# A minibinder against a Pseudonocardia anti-sigma factor

A phenylalanine ring stands on a helix near the start of the target, an anti-sigma regulatory factor (Ser/Thr protein kinase) from Pseudonocardia. Around it lie hydrophobic and charged helix residues, neighbouring strands and a few loops. The binder is a 65-residue miniprotein with three helices. All structures here are computed, so every effect on binding is a prediction, not a measurement.

Target sequence: MTATTGYYRIRFAADPVQLIFFRAGLNAWLRGLRWPESERVDAVLAVSEACTNSVQHAYPTGEPGDVDVTGRLVVDETARRIIVTVRDEGRWRTRASGHGYGLTTVRECMAEVRIRHDAAGTVVTMTSRPVPLLDAPDGGEGLSTTADSTQASPARQDL

Starting binder: MTREEKRRLIEEALTETAEEFIRAGIMDRARFKEEFGEAIEELLDLSEEELREVIARMRARRRAQ

Computed backbone of the complex, before any changes:
Amino acid sequence: MTATTGYYRIRFAADPVQLIFFRAGLNAWLRGLRWPESERVDAVLAVSEACTNSVQHAYPTGEPGDVDVTGRLVVDETARRIIVTVRDEGRWRTRASGHGYGLTTVRECMAEVRIRHDAAGTVVTMTSRPVPLLDAPDGGEGLSTTADSTQASPARQDL
Amino acid sequence: MTREEKRRLIEEALTETAEEFIRAGIMDRARFKEEFGEAIEELLDLSEEELREVIARMRARRRAQ
């Protein structure tokens, strides 16, 4: 797992119990970004549904592959958004039966959803609805904290 | 096993995630129980066998790193 301000990545085995750990981590990341509560709930729901589909449908029973989740904060002059990508390396064909893929819920919770299927697996890319910038009139937050504290060596996390 | 023993195992498994977030400045250490309390309660509903399998799988994957 790698996490910094504005970037989050976790790779976990496609196991239903791992979704519990993943949800807790995603919530913590978004709370650290001071994401508005209703938007945080929607984003966690959407990303969790995408991860659930990978866990349930991407791999043969008994040999779970990985689910790789990457989140990025994108800031422009008017708003903040997150872009979250969920990737598995499974064979999409086991899901070609036309089951309900949780796209309806994801599309209700996110501003944009794109899905790519190929021989290497499935990538779901989700873009949140915009939320306000944090430079609002903080009421004297005066938070000149130790931004210089060494996150130190993000170290060689090659993986 | 007892519910207390289960809780201890679960909390140990979550500790590394929490330390990563604390080191990254995303989470305050004092908020660990608030951030992970729901996850702990969900995991307590697993059978002892299921919980041990999940924890073993997590640890094996870490060693492969």

The starting design cannot be placed on the target with confidence. Each variant is made from the running best and compared with it, and all mutations are in the binder.

## The faces of the binder's helices

Is L43I expected to enhance or reduce affinity? Neither, so the starting design remains the running best. The original leucine in helix 2 has no reliable placement, while the isoleucine is modelled against target V17 and F21. These are suitable hydrophobic partners, but the exchange of one isomer for another brings no clear advantage.

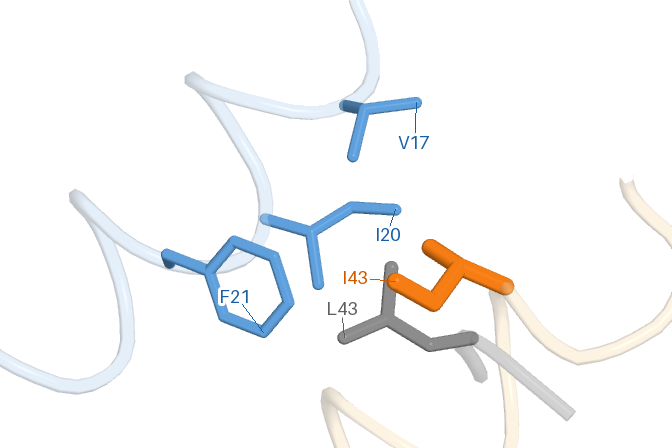
L43I beside target V17, I20 and F21, with the old side chain gray, the new one orange and target residues blue. Throughout, dashed lines are the polar contacts of just the one model drawn; the description keeps to bonds found in a majority of the models.

Do A24I and V54G together make the predicted association less stable? No, it becomes far more stable, and both mutations are carried forward. Binder I24, in helix 1, has no persistent contact with the target, and G54, in helix 3, only grazes target D15, V17 and Q18. Removing the valine may let helix 3 approach more closely, but these sparse contacts do not explain so large a change, and neither mutation is tested alone.

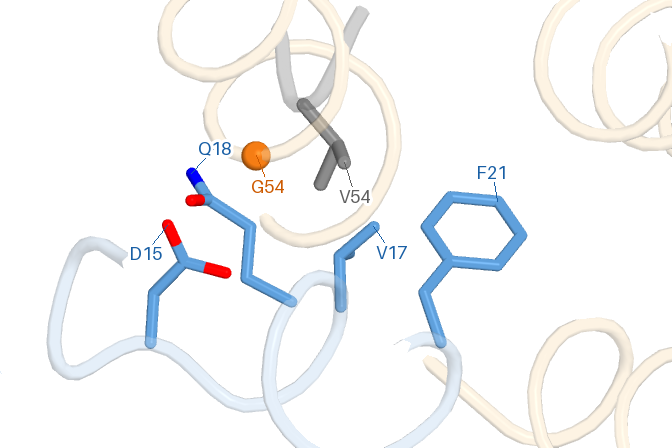
V54G near target D15, V17, Q18 and F21.

Gain, loss or no change from F21W with R57S? A predicted loss, so neither is kept. In helix 1, binder F21 rests on target G25, whose lack of a side chain leaves room for a ring. Tryptophan keeps that contact and also reaches target M1, F21 and A24. In helix 3, R57 forms a salt bridge with target D15 and leans on P64; serine trades these for a hydrogen bond to Q18. Either the bulkier ring or the missing charge could be responsible.

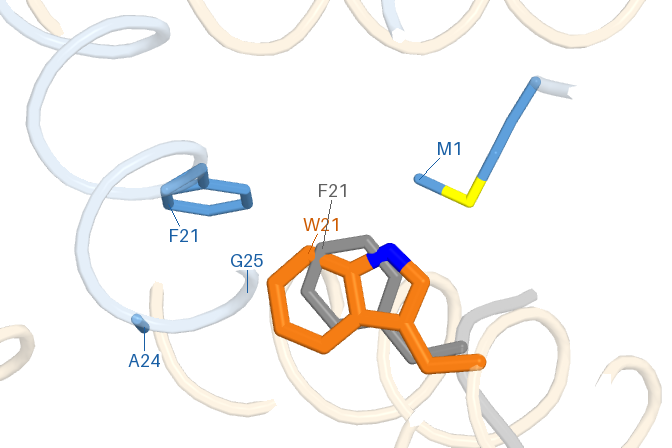
F21W among target M1, F21, A24 and G25.

Is predicted binding enhanced by the L43A variant? Yes, and it becomes the running best. The leucine lies against target V17, I20 and F21, whereas alanine only brushes I20. Meanwhile, binder L46 gains contact with I20. A smaller side chain may let this end of helix 2 settle better, which would also fit the lack of benefit from isoleucine, a residue as large as leucine.

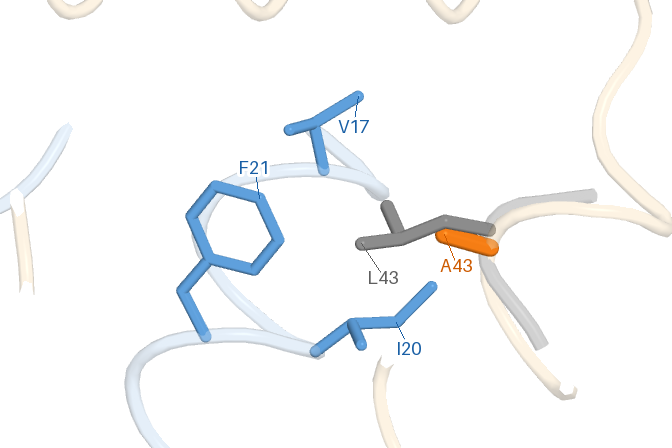
L43A facing target V17, I20 and F21.

Is L14A expected to raise or lower affinity? It is expected to raise it, and the mutation joins the running best. This helix 1 position touches target F21 with either side chain. With alanine, binder F36 also reaches that ring, and binder L51 meets target V17. A methyl group seems sufficient here, probably leaving space for the rest of the binder to close around the ring.

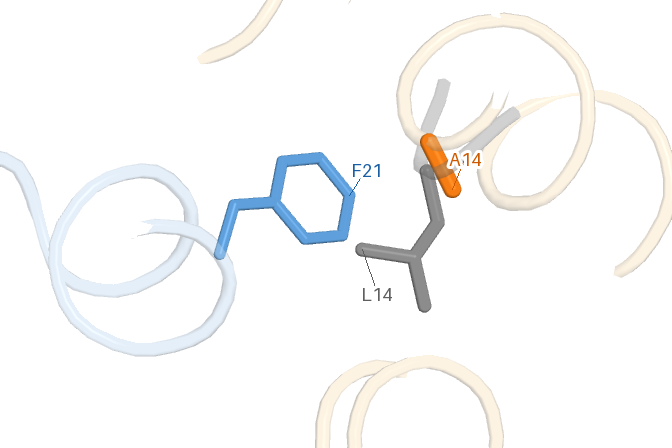
L14A next to target F21.

Does T17I destabilize the modelled complex? No, stability is about the same, and the running best keeps threonine. Both residues touch target F21 from helix 1, and isoleucine offers the ring a wholly nonpolar surface. Binder E20, F21 and I24 gain contact with target M1, while binder L51 leaves V17. The rearrangement yields no evident net benefit.

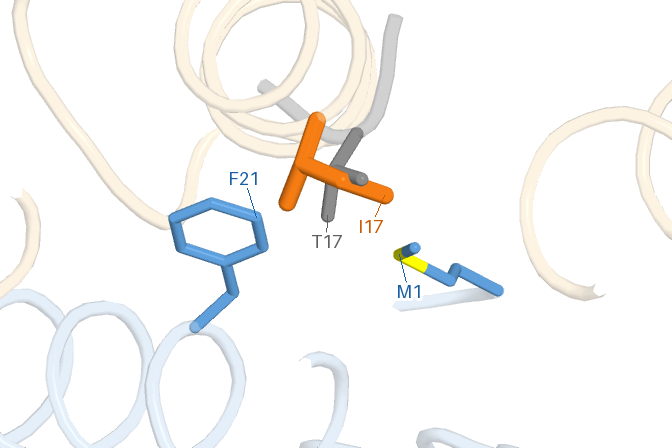
T17I with target M1 and F21.

## The loop and its flanking helices

Gain, loss or no change from A14G, E35V and L51W together? A large predicted loss, and all three are discarded. Glycine at 14 keeps only faint contact with target Q18 and F21. In helix 2, E35 lies along target A28 and R31 and forms a salt bridge with the arginine; valine touches A24 instead. Tryptophan at 51, in helix 3, meets target V17 as leucine does.

The binder shifts, gaining hydrogen bonds to target Q18 and a contact with I10, but its A13, M27 and L46 lose their contacts with target F21, A28 and V17, respectively. Glycine may loosen helix 1, or tryptophan may crowd its neighbours; this variant cannot separate the causes.

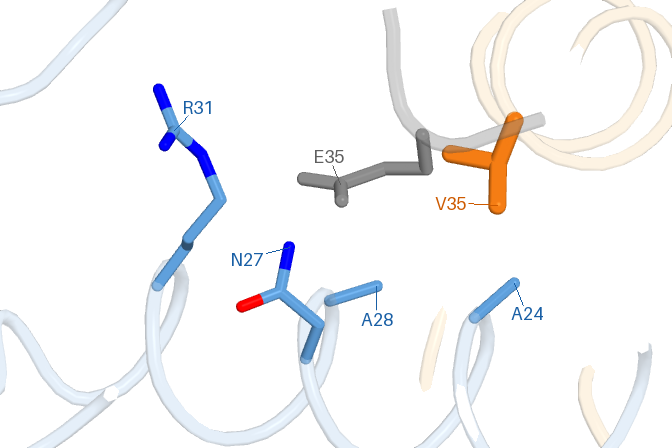
E35V near target A24, N27, A28 and R31.

Is binding predicted to be enhanced by I26K with D28E? No, it is diminished, and the running best stands. In the loop after helix 1, binder I26 nestles against target Y8 and W29. Lysine still touches both and adds hydrogen bonds to target T5 and the backbone of Y7. Binder D28 skims target A3, while glutamate finds no lasting partner. Elsewhere, binder R57 gains contact with target A13, and E35 no longer lies along target R31. A charge beside the aromatic rings may cost more than the hydrogen bonds repay, though D28E could contribute too.

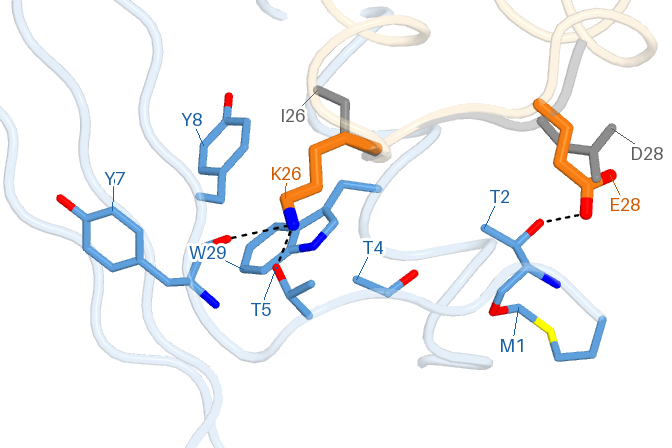
I26K and D28E near target M1, T2, T4, T5, Y7, Y8 and W29.

Is F21E expected to be affinity-enhancing or affinity-reducing? Strongly reducing, so phenylalanine stays. In the running best, binder F21 fits among target I10, F21 and G25. With glutamate, the binder adopts a different pose, in which the new residue forms a salt bridge with target R23. This single mutation shows how much the position matters. The likely reason is that a carboxylate is costly to bury in a nonpolar patch and cannot replace the ring's surface.

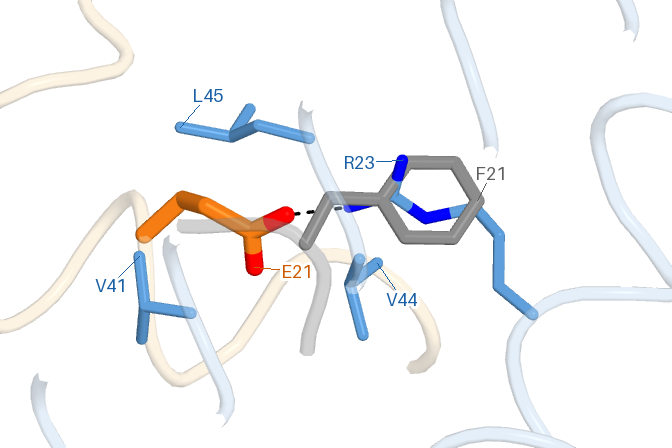
F21E in the two superposed designs, with target R23, V41, V44 and L45.

Does E35L make the predicted association less stable? No, it is about as stable as before, and the mutation is not kept. Leucine gives up the salt bridge to target R31 but retains contact with A28 and adds N27. Either the new packing compensates, or the salt bridge contributes little, as is common for charge pairs exposed to water.

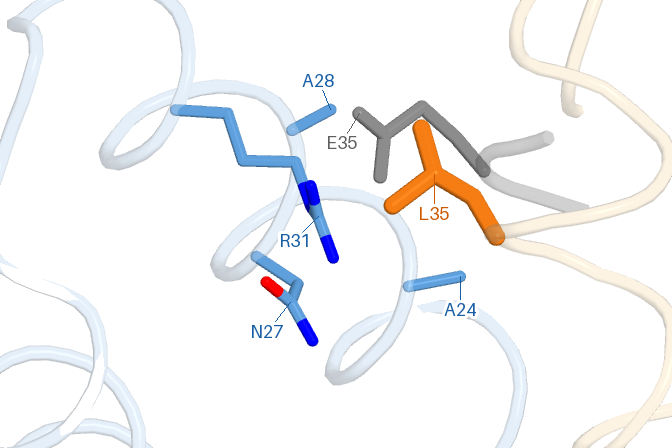
E35L beside target A24, N27, A28 and R31.

Gain, loss or no change from A13L, D28Y and A43V together? A large predicted loss, and none is retained. Beforehand, binder A13 in helix 1 touches target F21, while D28 and A43 lightly meet target A3 and I20, respectively. All three become larger, and the model no longer settles on a reliable pose. Crowding is plausible, given the earlier advantage of alanine at 43, but there are no dependable new contacts to show which mutation is at fault.

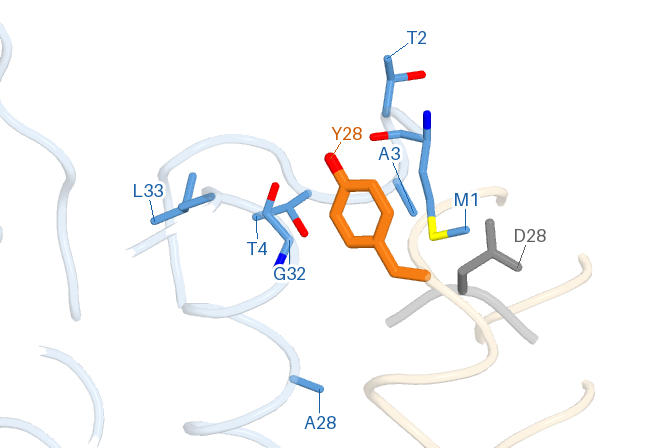
D28Y overlaid on the earlier design's pose, near target M1, T2, A3, T4, A28, G32 and L33.

Is modelled binding enhanced by the A13S variant? No, it is essentially unaltered, and alanine stays. Serine makes lighter contact with target F21 than alanine does, while binder I24 picks up target I10. A small polar residue is tolerated, suggesting that position 13 lies at the margin of the hydrophobic patch.

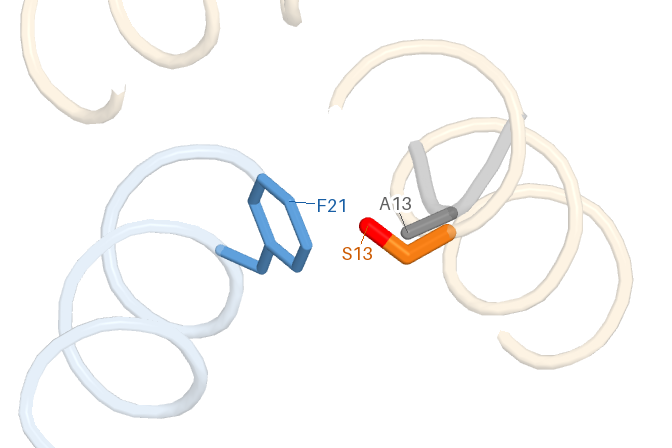
A13S next to target F21.

## Along the target's helix

Are E50Y, G54D and I55L together expected to enhance or reduce affinity? Neither, and the running best is unchanged. All three lie in helix 3. Position 50 grazes target P16 with either residue, and position 55 loses its faint contact with V17. Binder G54 makes a backbone hydrogen bond to target Q18. Aspartate instead sits against target D15 and V17 and hydrogen-bonds to Q18 and to the backbone of V17 and Q18.

An acidic side chain suits the start of a helix, where backbone NH groups are free, but repulsion from target D15 may offset that benefit. Elsewhere, binder F21, I24 and G25 gain contacts with target F22, I10 and T5, respectively, while L51 leaves V17.

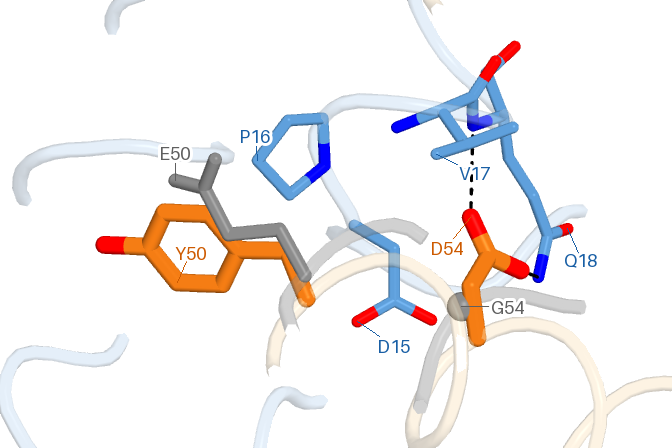
G54D and E50Y beside target D15, P16, V17 and Q18.

Does F36Y make the computed complex less stable? No, stability is much the same, and phenylalanine is retained. Both rings reach from helix 2 to target F21 and A24, and tyrosine adds a hydrogen bond to the backbone of target F21. The same contacts with target F22, I10 and T5 appear, but binder R57 loses its salt bridge to D15 and L51 leaves V17. The hydroxyl seems to be accommodated without an overall advantage.

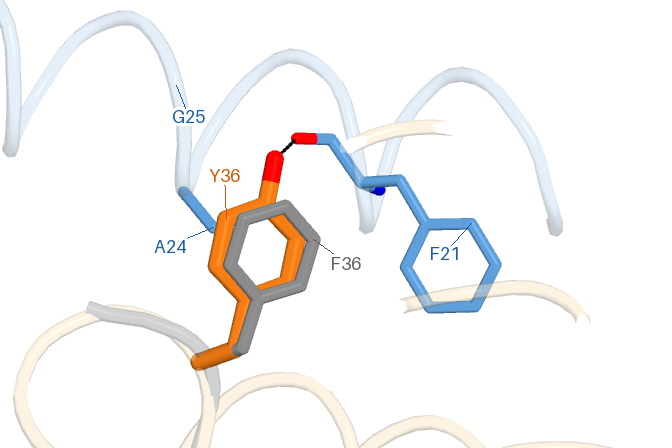
F36Y with target F21, A24 and G25.

Gain, loss or no change from D28Q with E35A? No appreciable change is predicted, and neither is kept. Glutamine skims target M1, T2 and A3, where aspartate skims only A3. Alanine at 35 loses the salt bridge to target R31 and lightly touches A24 and A28. Binder G25 gains a backbone hydrogen bond to target T5, and binder R31 no longer sits close to the like-charged target R31. Together with E35L, this suggests that the salt bridge is dispensable.

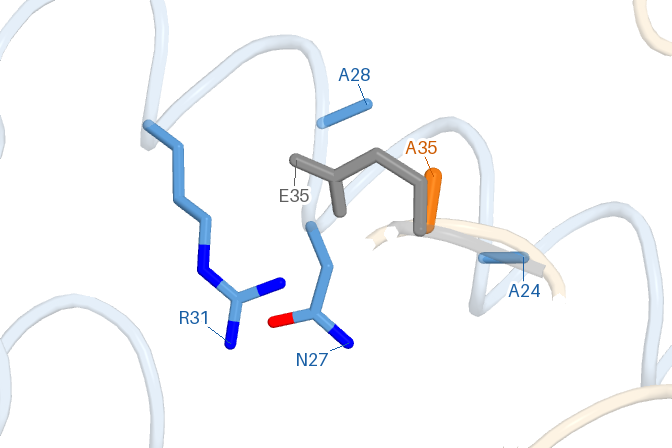
E35A near target A24, N27, A28 and R31.

Is predicted binding enhanced by the A39I variant? No, it is essentially unaltered, so alanine remains. From helix 2, alanine just reaches target I20, F21 and A24; isoleucine presses against these and R23. Binder E20, F21 and I24 also gain target M1, while L51 loses V17. There is apparently room for the larger residue, but the added contact brings no clear reward.

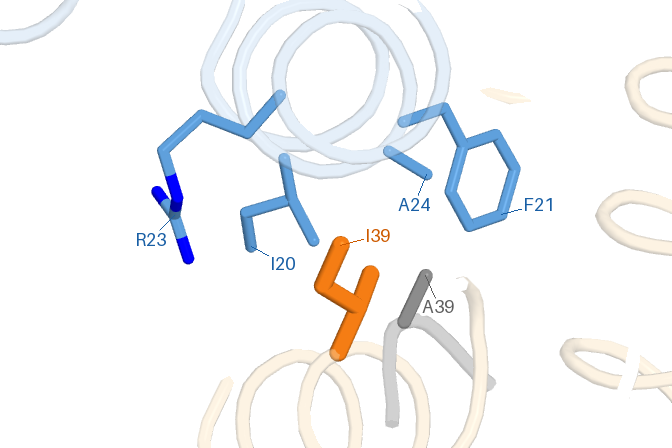
A39I among target I20, F21, R23 and A24.

## Around the target's aromatic residues

Are A14L, F21E and A43L together expected to raise or lower affinity? They are expected to lower it sharply, and all are rejected. Leucine at 14 touches target F21 as alanine does, and leucine at 43 extends to both I20 and F21. Glutamate at 21 holds none of the phenylalanine's contacts with target I10, F21 and G25. The pose shifts, separating binder T17 from target F21 and binder I26 from Y8 and W29. This agrees with the single mutations, in which the predictions favor phenylalanine at 21 and alanine at both other positions.

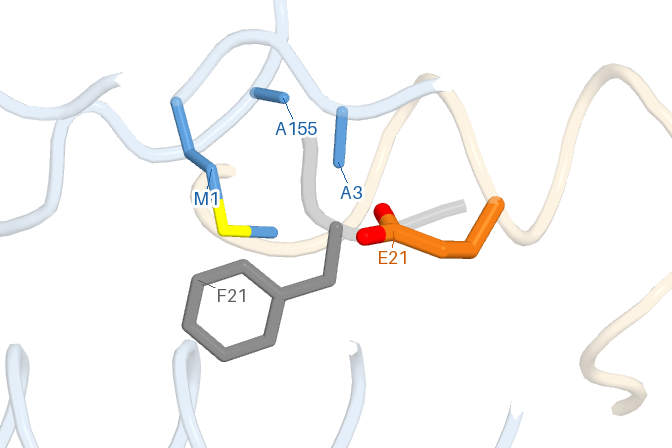
F21E in the two superposed designs, with target M1, A3 and A155.

Do T17I, I26M and M58F together make the predicted association less stable? No, it becomes more stable, and all three are carried forward. Position 17 still touches target F21. Methionine at 26 keeps the isoleucine's partners, target Y8 and W29, extends to F22, G25 and L26, and forms a backbone hydrogen bond with W29. In helix 3, M58 touches target Q18 and F21, whereas phenylalanine touches only Q18.

Binder F21, I24 and G25 again gain target F22, I10 and T5, while A13 leaves target F21 and L51 leaves V17. A flexible, uncharged methionine fitting between aromatic rings is an attractive explanation, especially as T17I alone makes little difference. However, M58F or the combination could equally account for the result.

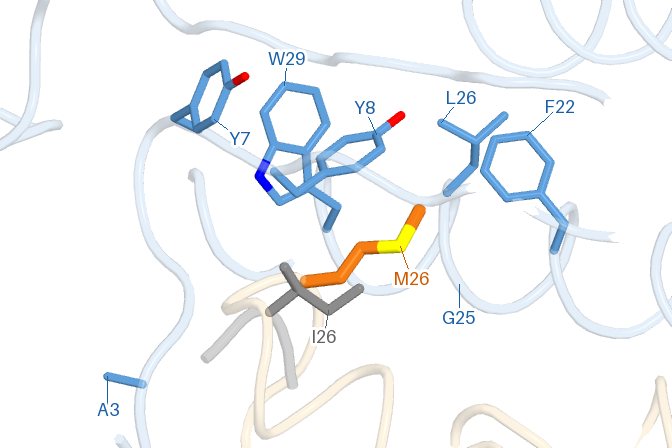
I26M among target A3, Y7, Y8, F22, G25, L26 and W29.

## The whole interface

The best design carries L14A, T17I, A24I, I26M, L43A, V54G and M58F. It has a confidently modelled interface and is predicted to bind far better than the starting design.

Final binder: MTREEKRRLIEEAATEIAEEFIRIGMMDRARFKEEFGEAIEEALDLSEEELREGIARFRARRRAQ

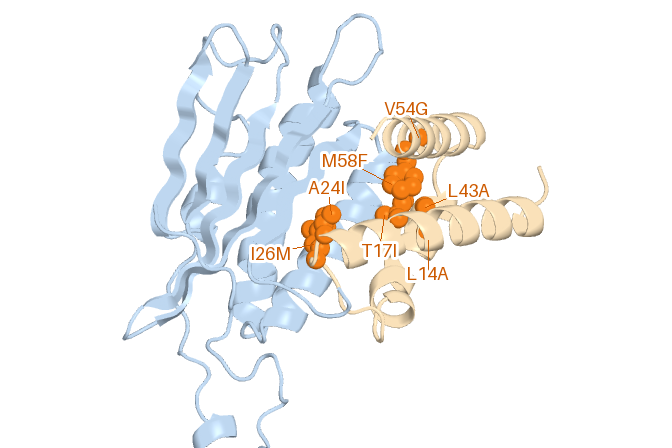
The whole final complex, with the target pale blue, the binder pale orange and side chains that differ from the start as orange spheres.

The predictions favor a hydrophobic enclosure around target F21, formed by binder A14, I17, F21, F36, A39 and I40. Binder position 21 has the clearest requirement, a nonpolar side chain such as phenylalanine, which covers target I10, F21, F22 and G25. Alanine is preferred to leucine at binder 14 and 43. In and beside the loop, the favored design places I24 against target Y8 and I10, and M26 against Y8 and W29, while binder G25 hydrogen-bonds to target T5.

At the other end of the site, binder L46 covers target P16, V17 and I20, and G54 and F58 meet Q18. Salt bridges join binder E42 to target R23, R57 to D15, R61 to D66 and E35 to R31. The last appears replaceable, and the others are not tested individually.

The predictions argue most firmly against an acidic residue at binder 21 and against leucine at 14 or 43. Combined variants also give reason for caution about lysine at 26, glycine at 14, tryptophan at 21 or 51, removing R57, and enlarging 13, 28 and 43 at once. Extra contacts alone often leave predicted affinity unchanged; the models favor a close nonpolar fit, with small residues where the binder's helices approach the target.